Designing a minibinder against a Bacillota ferritin

The target is a ferritin from Bacillota, or possibly one domain of that protein. Its sequence is: MVPPHQMDEVCTLDERLLVLREDLIGELAAINQYQRHAMETMDPRLREIFCRNMNDEKEHVAELMHAIMMLDPVQHRRMMEMMGQMPGMPPLPPLPPGSPGMPGGPGTTPYGLAVEEGKKK

The site is mostly helical and combines acidic side chains, a hydrophobic patch and some arginines. The binder has 68 residues and starts as: MMTPSQQRRARRIIRRAAAQAIEYMRETGDSRDAVVRLFASYFSPVGPMDEASFAVELRRAIEEQLRS

Modelled complex:
């Protein structure tokens, strides 16, 4: 489905998108760094700190993606198409396994870990 | 030289690291100097500040938070 007239602006040249995308890159890099630290440390207190901080940064990622989609109609449409093509998508797809306060969602084991193929160590 | 956006991110990271360092010191009994060194090594790569500068700012933030 192609919106009329909006296909003529295939690349939006709003400078704000450059800044938002650079901020998004920084946030994703921070998440990866926190995850690496959580995987590396033998101290369960530090692991909890890094996991909590990683999850907090995911909210910043969501805010940045939302802002990008509001300024970039092509990015917005592609995201909506992706979301609409995934029937049975988990109710809270970006939640880490065993998040406190998450209702017993599908794929959760009795140990509070998600049972997903990509989760194996 | 950090931009104003980078400075705001660095301050947010430092403030959070300081609160978590205080909690960590309380739980472990480790010295302030040891915890500042440890947390600076972990937290400085998360943002744009080098480790030495981060450690200075982290220690300052810890002292400020302990005074309140």
């Amino acid at each position: 489905m192609v919106p009329p007239h909006q296909m003529d602006e295939v690349c939006t040249l709003d400078e704000r998108l450059l800044v938002l995308r650079e901020d998004l890159i920084g946030e994703l890099a921070a998440i990866n760094q926190y995850q690496r630290h959580a995987m590396e440390t033998m101290d369960p207190r530090l692991r909890e700190i890094f996991c909590r901080n990683m999850n907090d940064e995911k909210e910043h990622v969501a805010e940045l993606m939302h802002a990008i989609m509001m300024l970039d109609p092509v990015q917005h449409r592609r995201m909506m198409e992706m979301m609409g093509q995934m029937p049975g998508m988990p109710p809270l797809p970006p939640l880490p396994p065993g998040s406190p306060g998450m209702p017993g969602g599908p794929g959760t084991t009795p140990y509070g870990l998600a049972v997903e193929e990509g989760k194996k160590k | 030289m950090m931009t104003p956006s980078q400075q705001r991110r660095a301050r947010r990271i430092i403030r959070r690291a300081a609160a978590q360092a205080i909690e960590y010191m309380r739980e472990t009994g480790d010295s302030r100097d040891a915890v500042v060194r440890l947390f600076a090594s972990y937290f400085s790569p998360v943002g744009p500040m080098d480790e030495a500068s981060f450690a200075v700012e982290l220690r300052r933030a810890i002292e400020e938070q302990l005074r309140s």

Binder helix 1 forms salt bridges from Arg9 to target Glu27, from Arg12 to target Glu27 and Glu57, and from its own Glu27 to target Arg45. Helix 2 sets Phe39, Tyr42, Phe43, Pro45 and Val46 against a target surface that includes Ala30, Gln33, Tyr34, Leu46 and Phe50.

All structures here are computed, and all outcomes are predicted by scoring them rather than measured. Each round makes swaps in the baseline, the best binder so far, and only an improvement is carried forward.

What happens when the starting binder takes E27R and V46M? The pair is predicted to weaken binding and is dropped. Binder Glu27 pairs with target Arg45, while binder Val46 rests against target Ala30, Gln33 and Tyr34. The variant cannot be placed reliably, so its contacts are unknown. Arginine facing arginine may repel, and methionine may be too long for the valine's place, but neither swap is isolated.

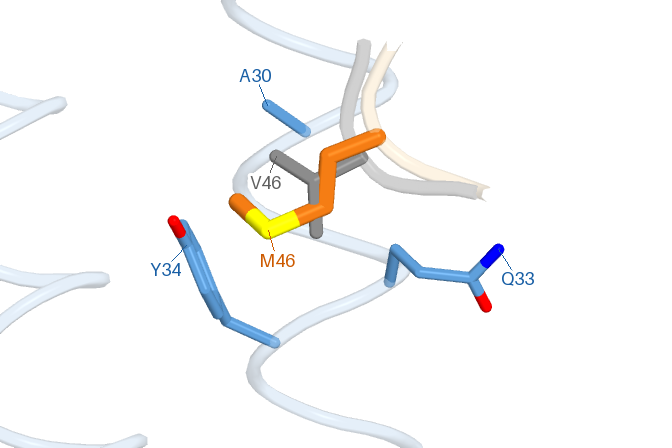
V46M is shown beside target Ala30, Gln33 and Tyr34, with the old side chain gray, the new one orange and target residues blue. These views use one predicted model apiece and draw its polar contacts as dashes; some don't hold up in repeat predictions, and the text doesn't count them.

How do E27G and F43M compare with the start? They are about level by the score, so the baseline stays. Glycine trades the salt bridge to target Arg45 for a backbone hydrogen bond. Methionine only grazes target Tyr34 and Phe50, where phenylalanine packs, and binder Pro45 leaves target Gln33. New contacts may compensate: binder Arg16 hydrogen-bonds to target Tyr34, and binder Leu38 and Phe39 reach target Leu46 and Ile49, respectively.

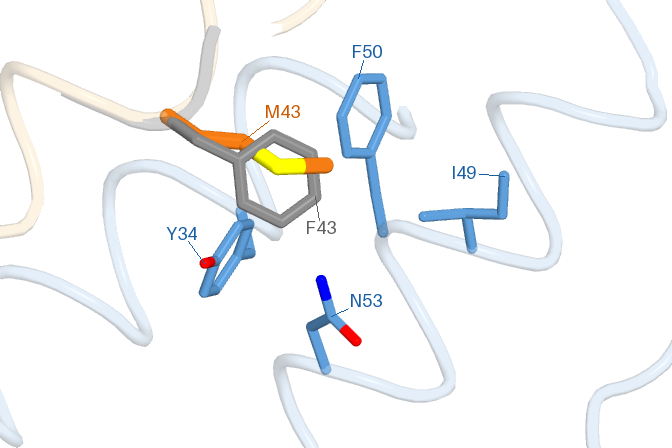
F43M is shown with target Tyr34, Ile49, Phe50 and Asn53.

What do R9E and E27Q do together? They are inferior by the score and are discarded. Both original residues make salt bridges, and the variant has no dependable pose. Plausibly, binder Glu9 is repelled by target Glu27, while neutral glutamine gives up the charge pairing with target Arg45.

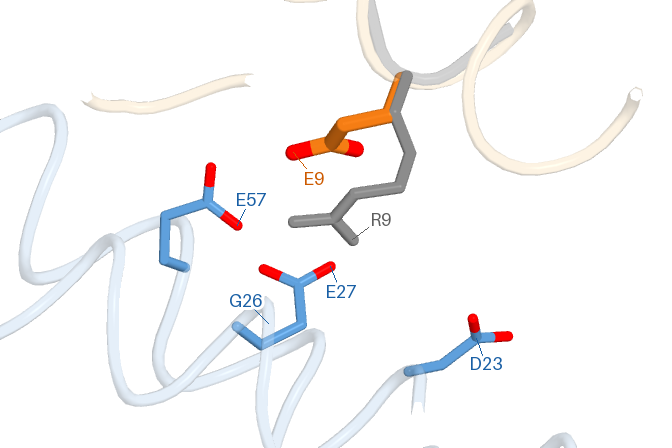
R9E is shown near target Asp23, Gly26, Glu27 and Glu57.

What follows from Q6E with Q20N? This pair is predicted to strengthen binding and becomes the baseline. Binder position 6 has no steady contact before or after. Asn20, like the glutamine it replaces, lies against target Ile49 and hydrogen-bonds to target Asn53. A shorter amide might lose less freedom on making that bond, but the contacts themselves do not explain the gain.

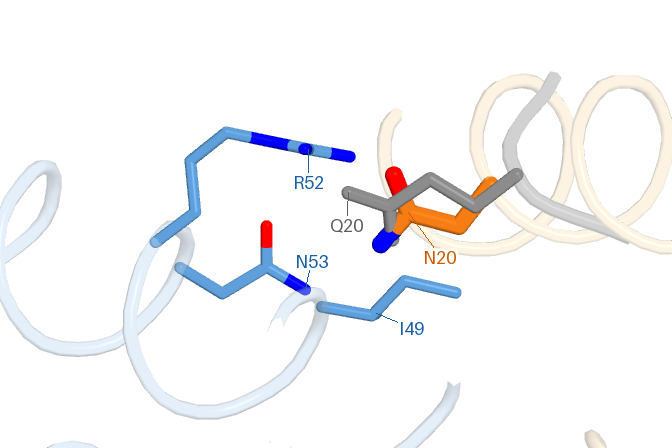
Q20N is shown with target Ile49, Arg52 and Asn53.

How does this baseline respond to I13S and V46L? Predicted binding weakens greatly, and neither swap is kept. Binder Ile13 just brushes target Tyr34, which Val46 also contacts, and no trustworthy placement emerges for the variant. Serine could deprive helix 1 of hydrophobic support, or leucine could fit poorly where the smaller valine sits.

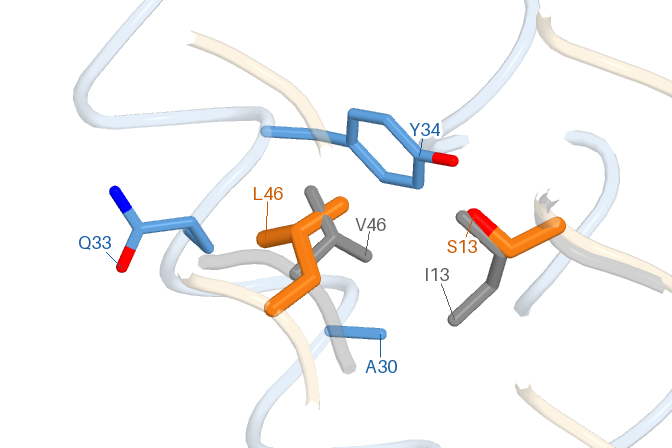
V46L and I13S are shown with target Ala30, Gln33 and Tyr34.

Where do R12M and F43Y leave the design? It is inferior by the score, so the baseline holds. Binder Met12 still touches target His60 but loses the salt bridge to target Glu27. Tyr43 keeps the aromatic packing and adds a hydrogen bond to target Asn53, and binder Arg8, Arg9 and Arg16 gain polar contacts too. Losing Arg12 may outweigh all of these, a reminder that added contacts need not improve a design.

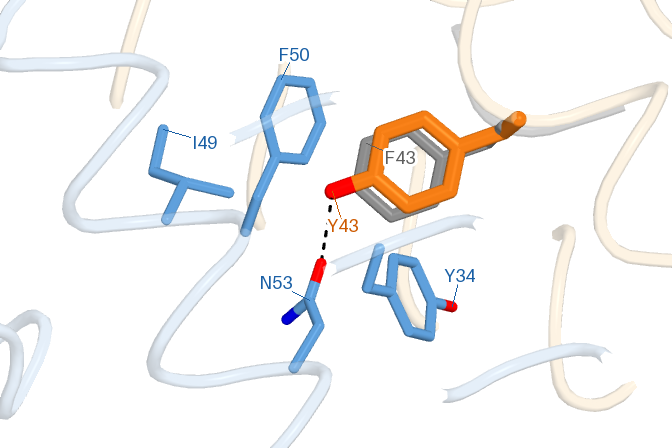
F43Y is shown among target Tyr34, Ile49, Phe50 and Asn53.

What is the effect of combining R9M, F43E and P45V? The trio is superior by the score and is carried forward. In the baseline, binder Arg9 lies against target Gly26 without its initial salt bridge, and methionine preserves that packing. Val45 likewise takes over proline's contact with target Gln33. Glu43 gives up target Phe50 but stays against target Tyr34 and hydrogen-bonds to it, suggesting that a polar partner suits this tyrosine. Elsewhere, binder Arg8, Arg16 and Leu38 pick up target Asp23, Tyr34 and Leu46, respectively. No single swap can claim the gain.

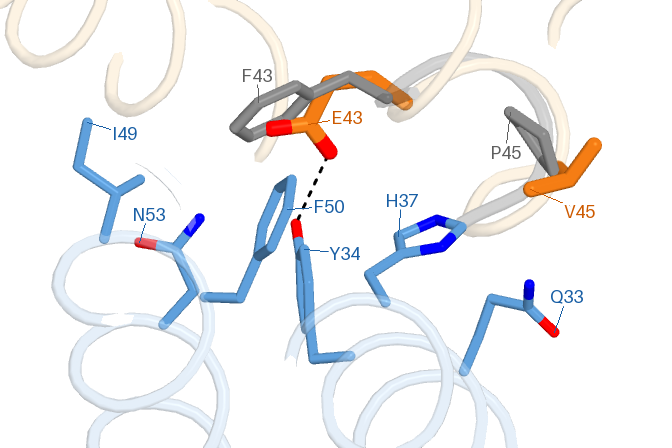
F43E and P45V are shown with target residues including Gln33, Tyr34, Phe50 and Asn53.

How do S5D and E27M fare? They are predicted to weaken binding sharply and are left behind. Binder Ser5 hydrogen-bonds to target Asp23, whereas aspartate puts a like charge beside it. The salt bridge from binder Arg8 to that residue disappears, as does the contact of binder Tyr42 with target Leu46. Met27 leans on target Arg45 as the baseline's glutamate does, so repulsion at position 5 is the likelier cause.

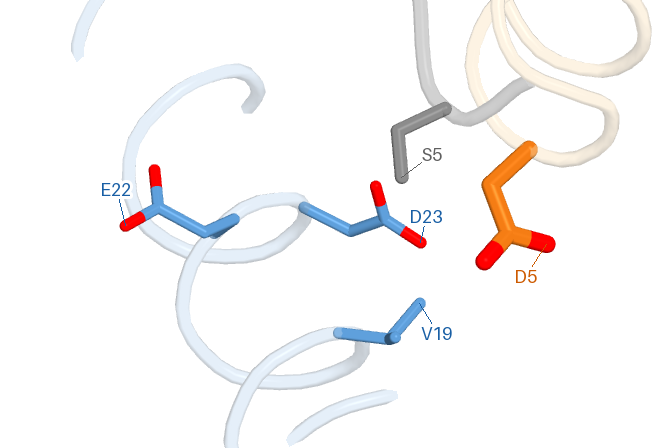
S5D is shown near target Val19, Glu22 and Asp23.

What if the swaps are R12K and E23R? The result is far inferior by the score and is not retained. Binder Arg12 bridges target Glu27 and Glu57, and binder Glu23 pairs with target Arg52. The variant's position on the target is uncertain. Lysine may be unable to span both acids as arginine's broad guanidinium group does, and Arg23 would face another positive charge.

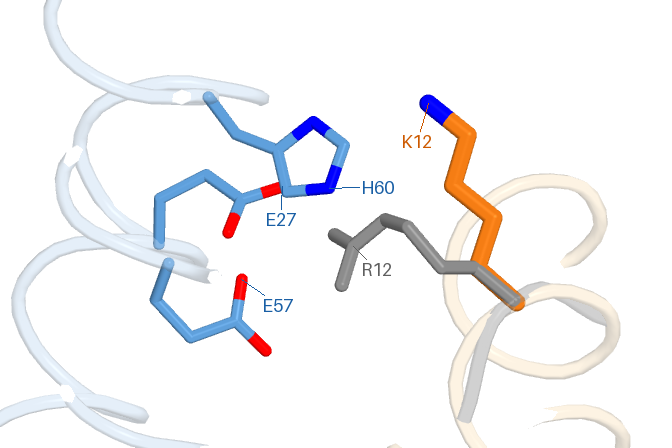
R12K is shown with target Glu27, Glu57 and His60.

What comes of R12H, E23Y and E43M in one round? Binding is predicted to weaken greatly, leaving the baseline in place. No reliable complex shows the new contacts. Histidine is shorter than arginine and mostly neutral, tyrosine cannot form glutamate's salt bridge to target Arg52, and methionine is a poor hydrogen-bond partner for target Tyr34. Any of these could contribute.

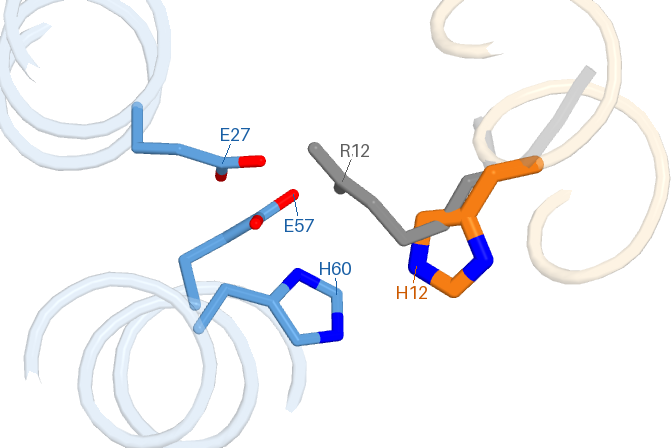
R12H is shown beside target Glu27, Glu57 and His60.

How does E27D perform alongside G47V? The combination is predicted to strengthen binding, and both swaps join the baseline. Binder Asp27 keeps the negative charge but only skims target Arg45, against which glutamate packs. Position 47 has no steady contact in either form, while binder Met9 gains packing against target Glu27. A subtle change in the binder's shape is possible, but the contacts offer no clear explanation.

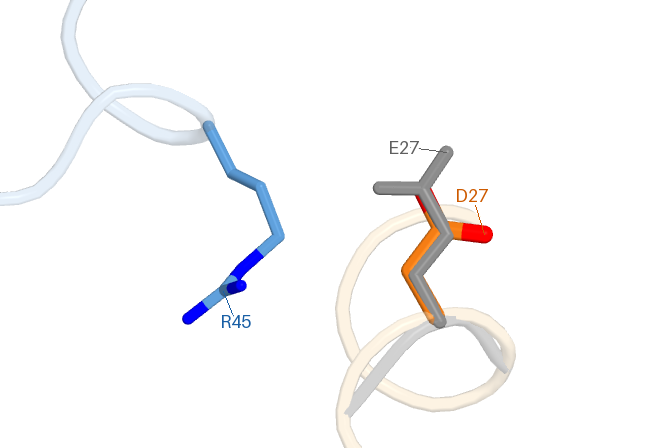
E27D is shown next to target Arg45.

What results from pairing R12K with R16L? The variant is far inferior by the score and is set aside. Binder Arg16 forms salt bridges with target Asp56 and Glu57 and hydrogen bonds with target Tyr34 and Asn53, while Arg12 engages target Glu27, Glu57 and His60. The variant has no convincing pose. Leucine can make none of those polar bonds and lysine probably fewer, so the network likely unravels.

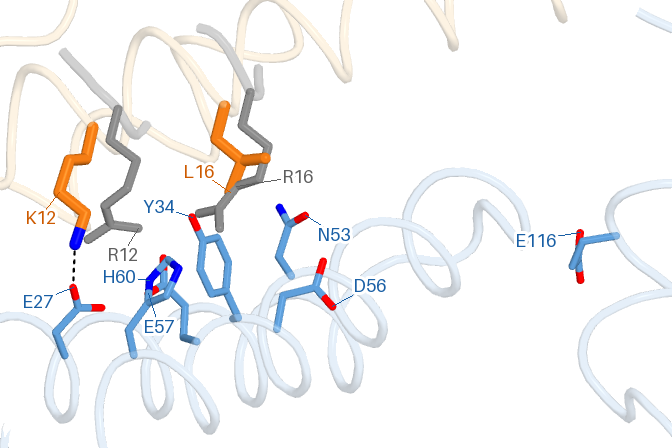
R12K and R16L are shown with target residues including Glu27, Tyr34, Asn53, Asp56, Glu57 and His60.

Which way do R8L and P48G move the design? They make it superior by the score and are adopted. Binder Leu8 loses arginine's salt bridge to target Asp23 and finds no steady contact, and loop position 48 has none before or after. Binder Glu43, however, gains a hydrogen bond to target Asn53. A more flexible loop might let helix 2 settle, and the Arg8 bridge appears dispensable.

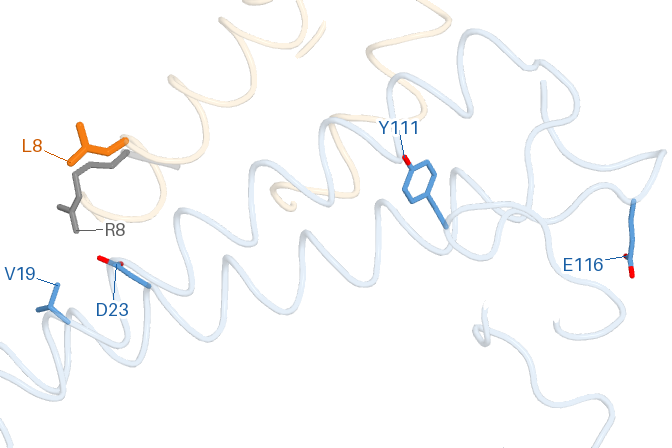
R8L is shown with target Val19, Asp23, Tyr111 and Glu116.

What about R12K together with Y24R? A large weakening of binding is predicted, and the baseline stands. Besides changing the arginine that bridges target Glu27 and Glu57, this removes a tyrosine that hydrogen-bonds to target Asp43 and lies against target Arg45 and Leu46. The new contacts cannot be assigned with confidence. Arg24 may be repelled by target Arg45, and although every variant with Lys12 does badly, that swap never appears alone.

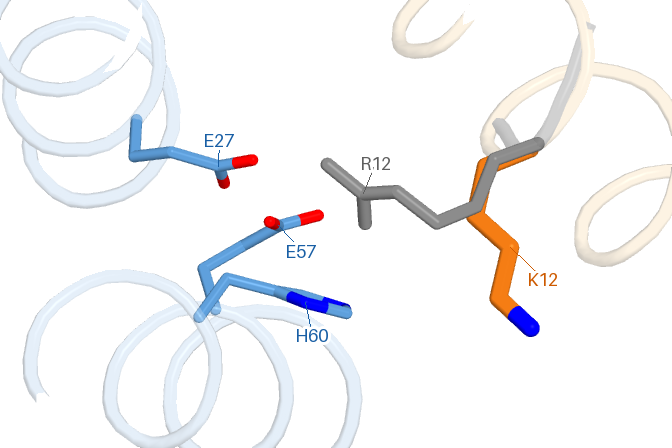
R12K is shown facing target Glu27, Glu57 and His60.

How does the binder take the aromatic swaps R16Y and V46W? It comes out far inferior by the score, so both are dropped. With no secure placement to inspect, the reasons are inferred. Tyrosine cannot replace arginine's salt bridges to target Asp56 and Glu57, and tryptophan probably crowds the spot that valine occupies by target Ala30, Gln33 and Tyr34.

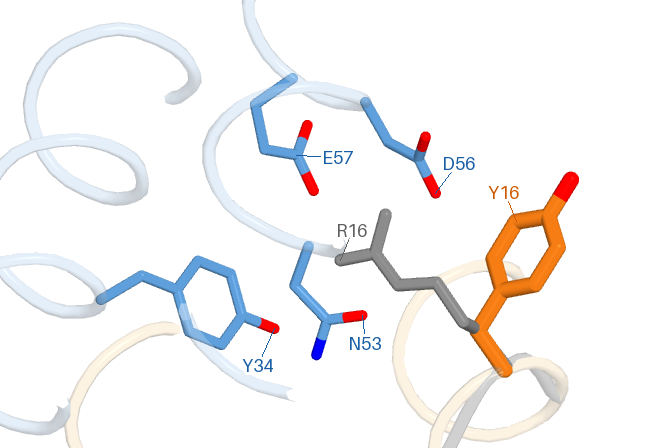
R16Y is shown with target Tyr34, Asn53, Asp56 and Glu57.

What do I13L and T28V bring? They are predicted to weaken binding by a wide margin and are not kept. Binder Leu13 grazes target Tyr34 and Glu57 just as isoleucine does, and Val28 retains threonine's packing against target Arg45. These contacts leave the loss unexplained, though packing within the binder might be involved.

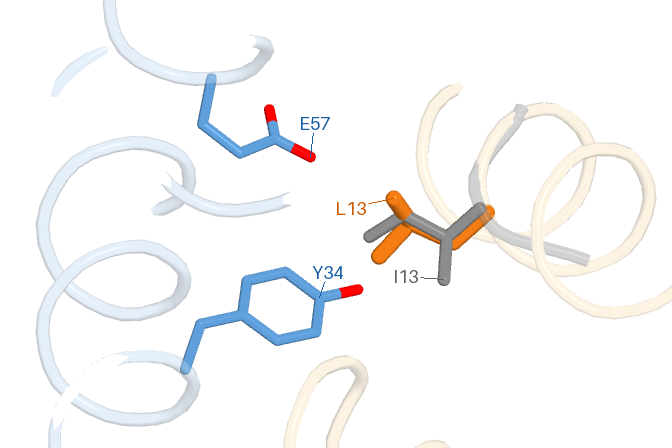
I13L is shown near target Tyr34 and Glu57.

How do S41T and V46T measure against the baseline? They are far inferior by the score, and it remains unchanged. Binder position 41 makes no steady contact either way, and Thr46 still meets target Ala30, Gln33 and Tyr34. Threonine resembles valine with a hydroxyl in place of a methyl, so burying that polar group may be costly, but the contacts do not settle it.

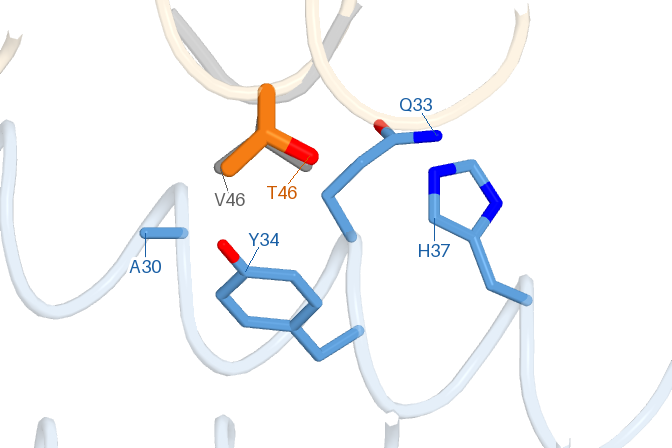
V46T is shown with target Ala30, Gln33, Tyr34 and His37.

The best design overall carries Q6E, R8L, R9M, Q20N, E27D, F43E, P45V, G47V and P48G. It is far superior to the start by the score, and its interface is predicted with confidence. Its sequence is: MMTPSEQLMARRIIRRAAANAIEYMRDTGDSRDAVVRLFASYESVVVGMDEASFAVELRRAIEEQLRS

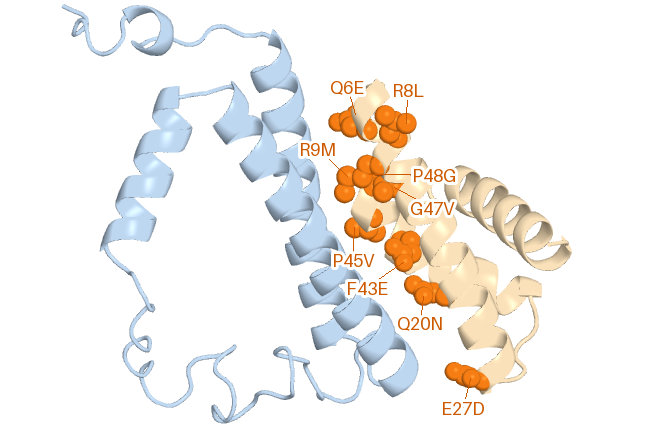
The whole final complex is shown with the target pale blue, the binder pale orange and the side chains that differ from the start as orange spheres.

Against this target, the predictions favor arginine at binder positions 12 and 16, where long, charged hydrogen-bond donors reach the acidic cluster of target Glu27, Asp56 and Glu57. Every variant replacing either does worse, though always in company with other swaps. Along the same helix, the favored design has a small hydroxyl at 5 for target Asp23, methionine at 9 over target Gly26 and Glu27, and a short amide at 20 for target Arg52 and Asn53. An acid at 23 pairs with target Arg52, and tyrosine at 24 covers target Asp43, Arg45 and Leu46.

On helix 2, the predictions favor keeping Leu38, Phe39 and Tyr42 over the hydrophobic patch of target Leu46, Ile49 and Phe50. They also favor glutamate at 43 to accept hydrogen bonds from target Tyr34 and Asn53, and compact valines at 45 and 46 beside target Gln33. With the caution that no swap is tested alone, they argue against larger or more polar residues at binder position 46, replacing binder Ile13, treating lysine as equivalent to Arg12, and placing like charges opposite target Asp23, Glu27, Arg45 or Arg52.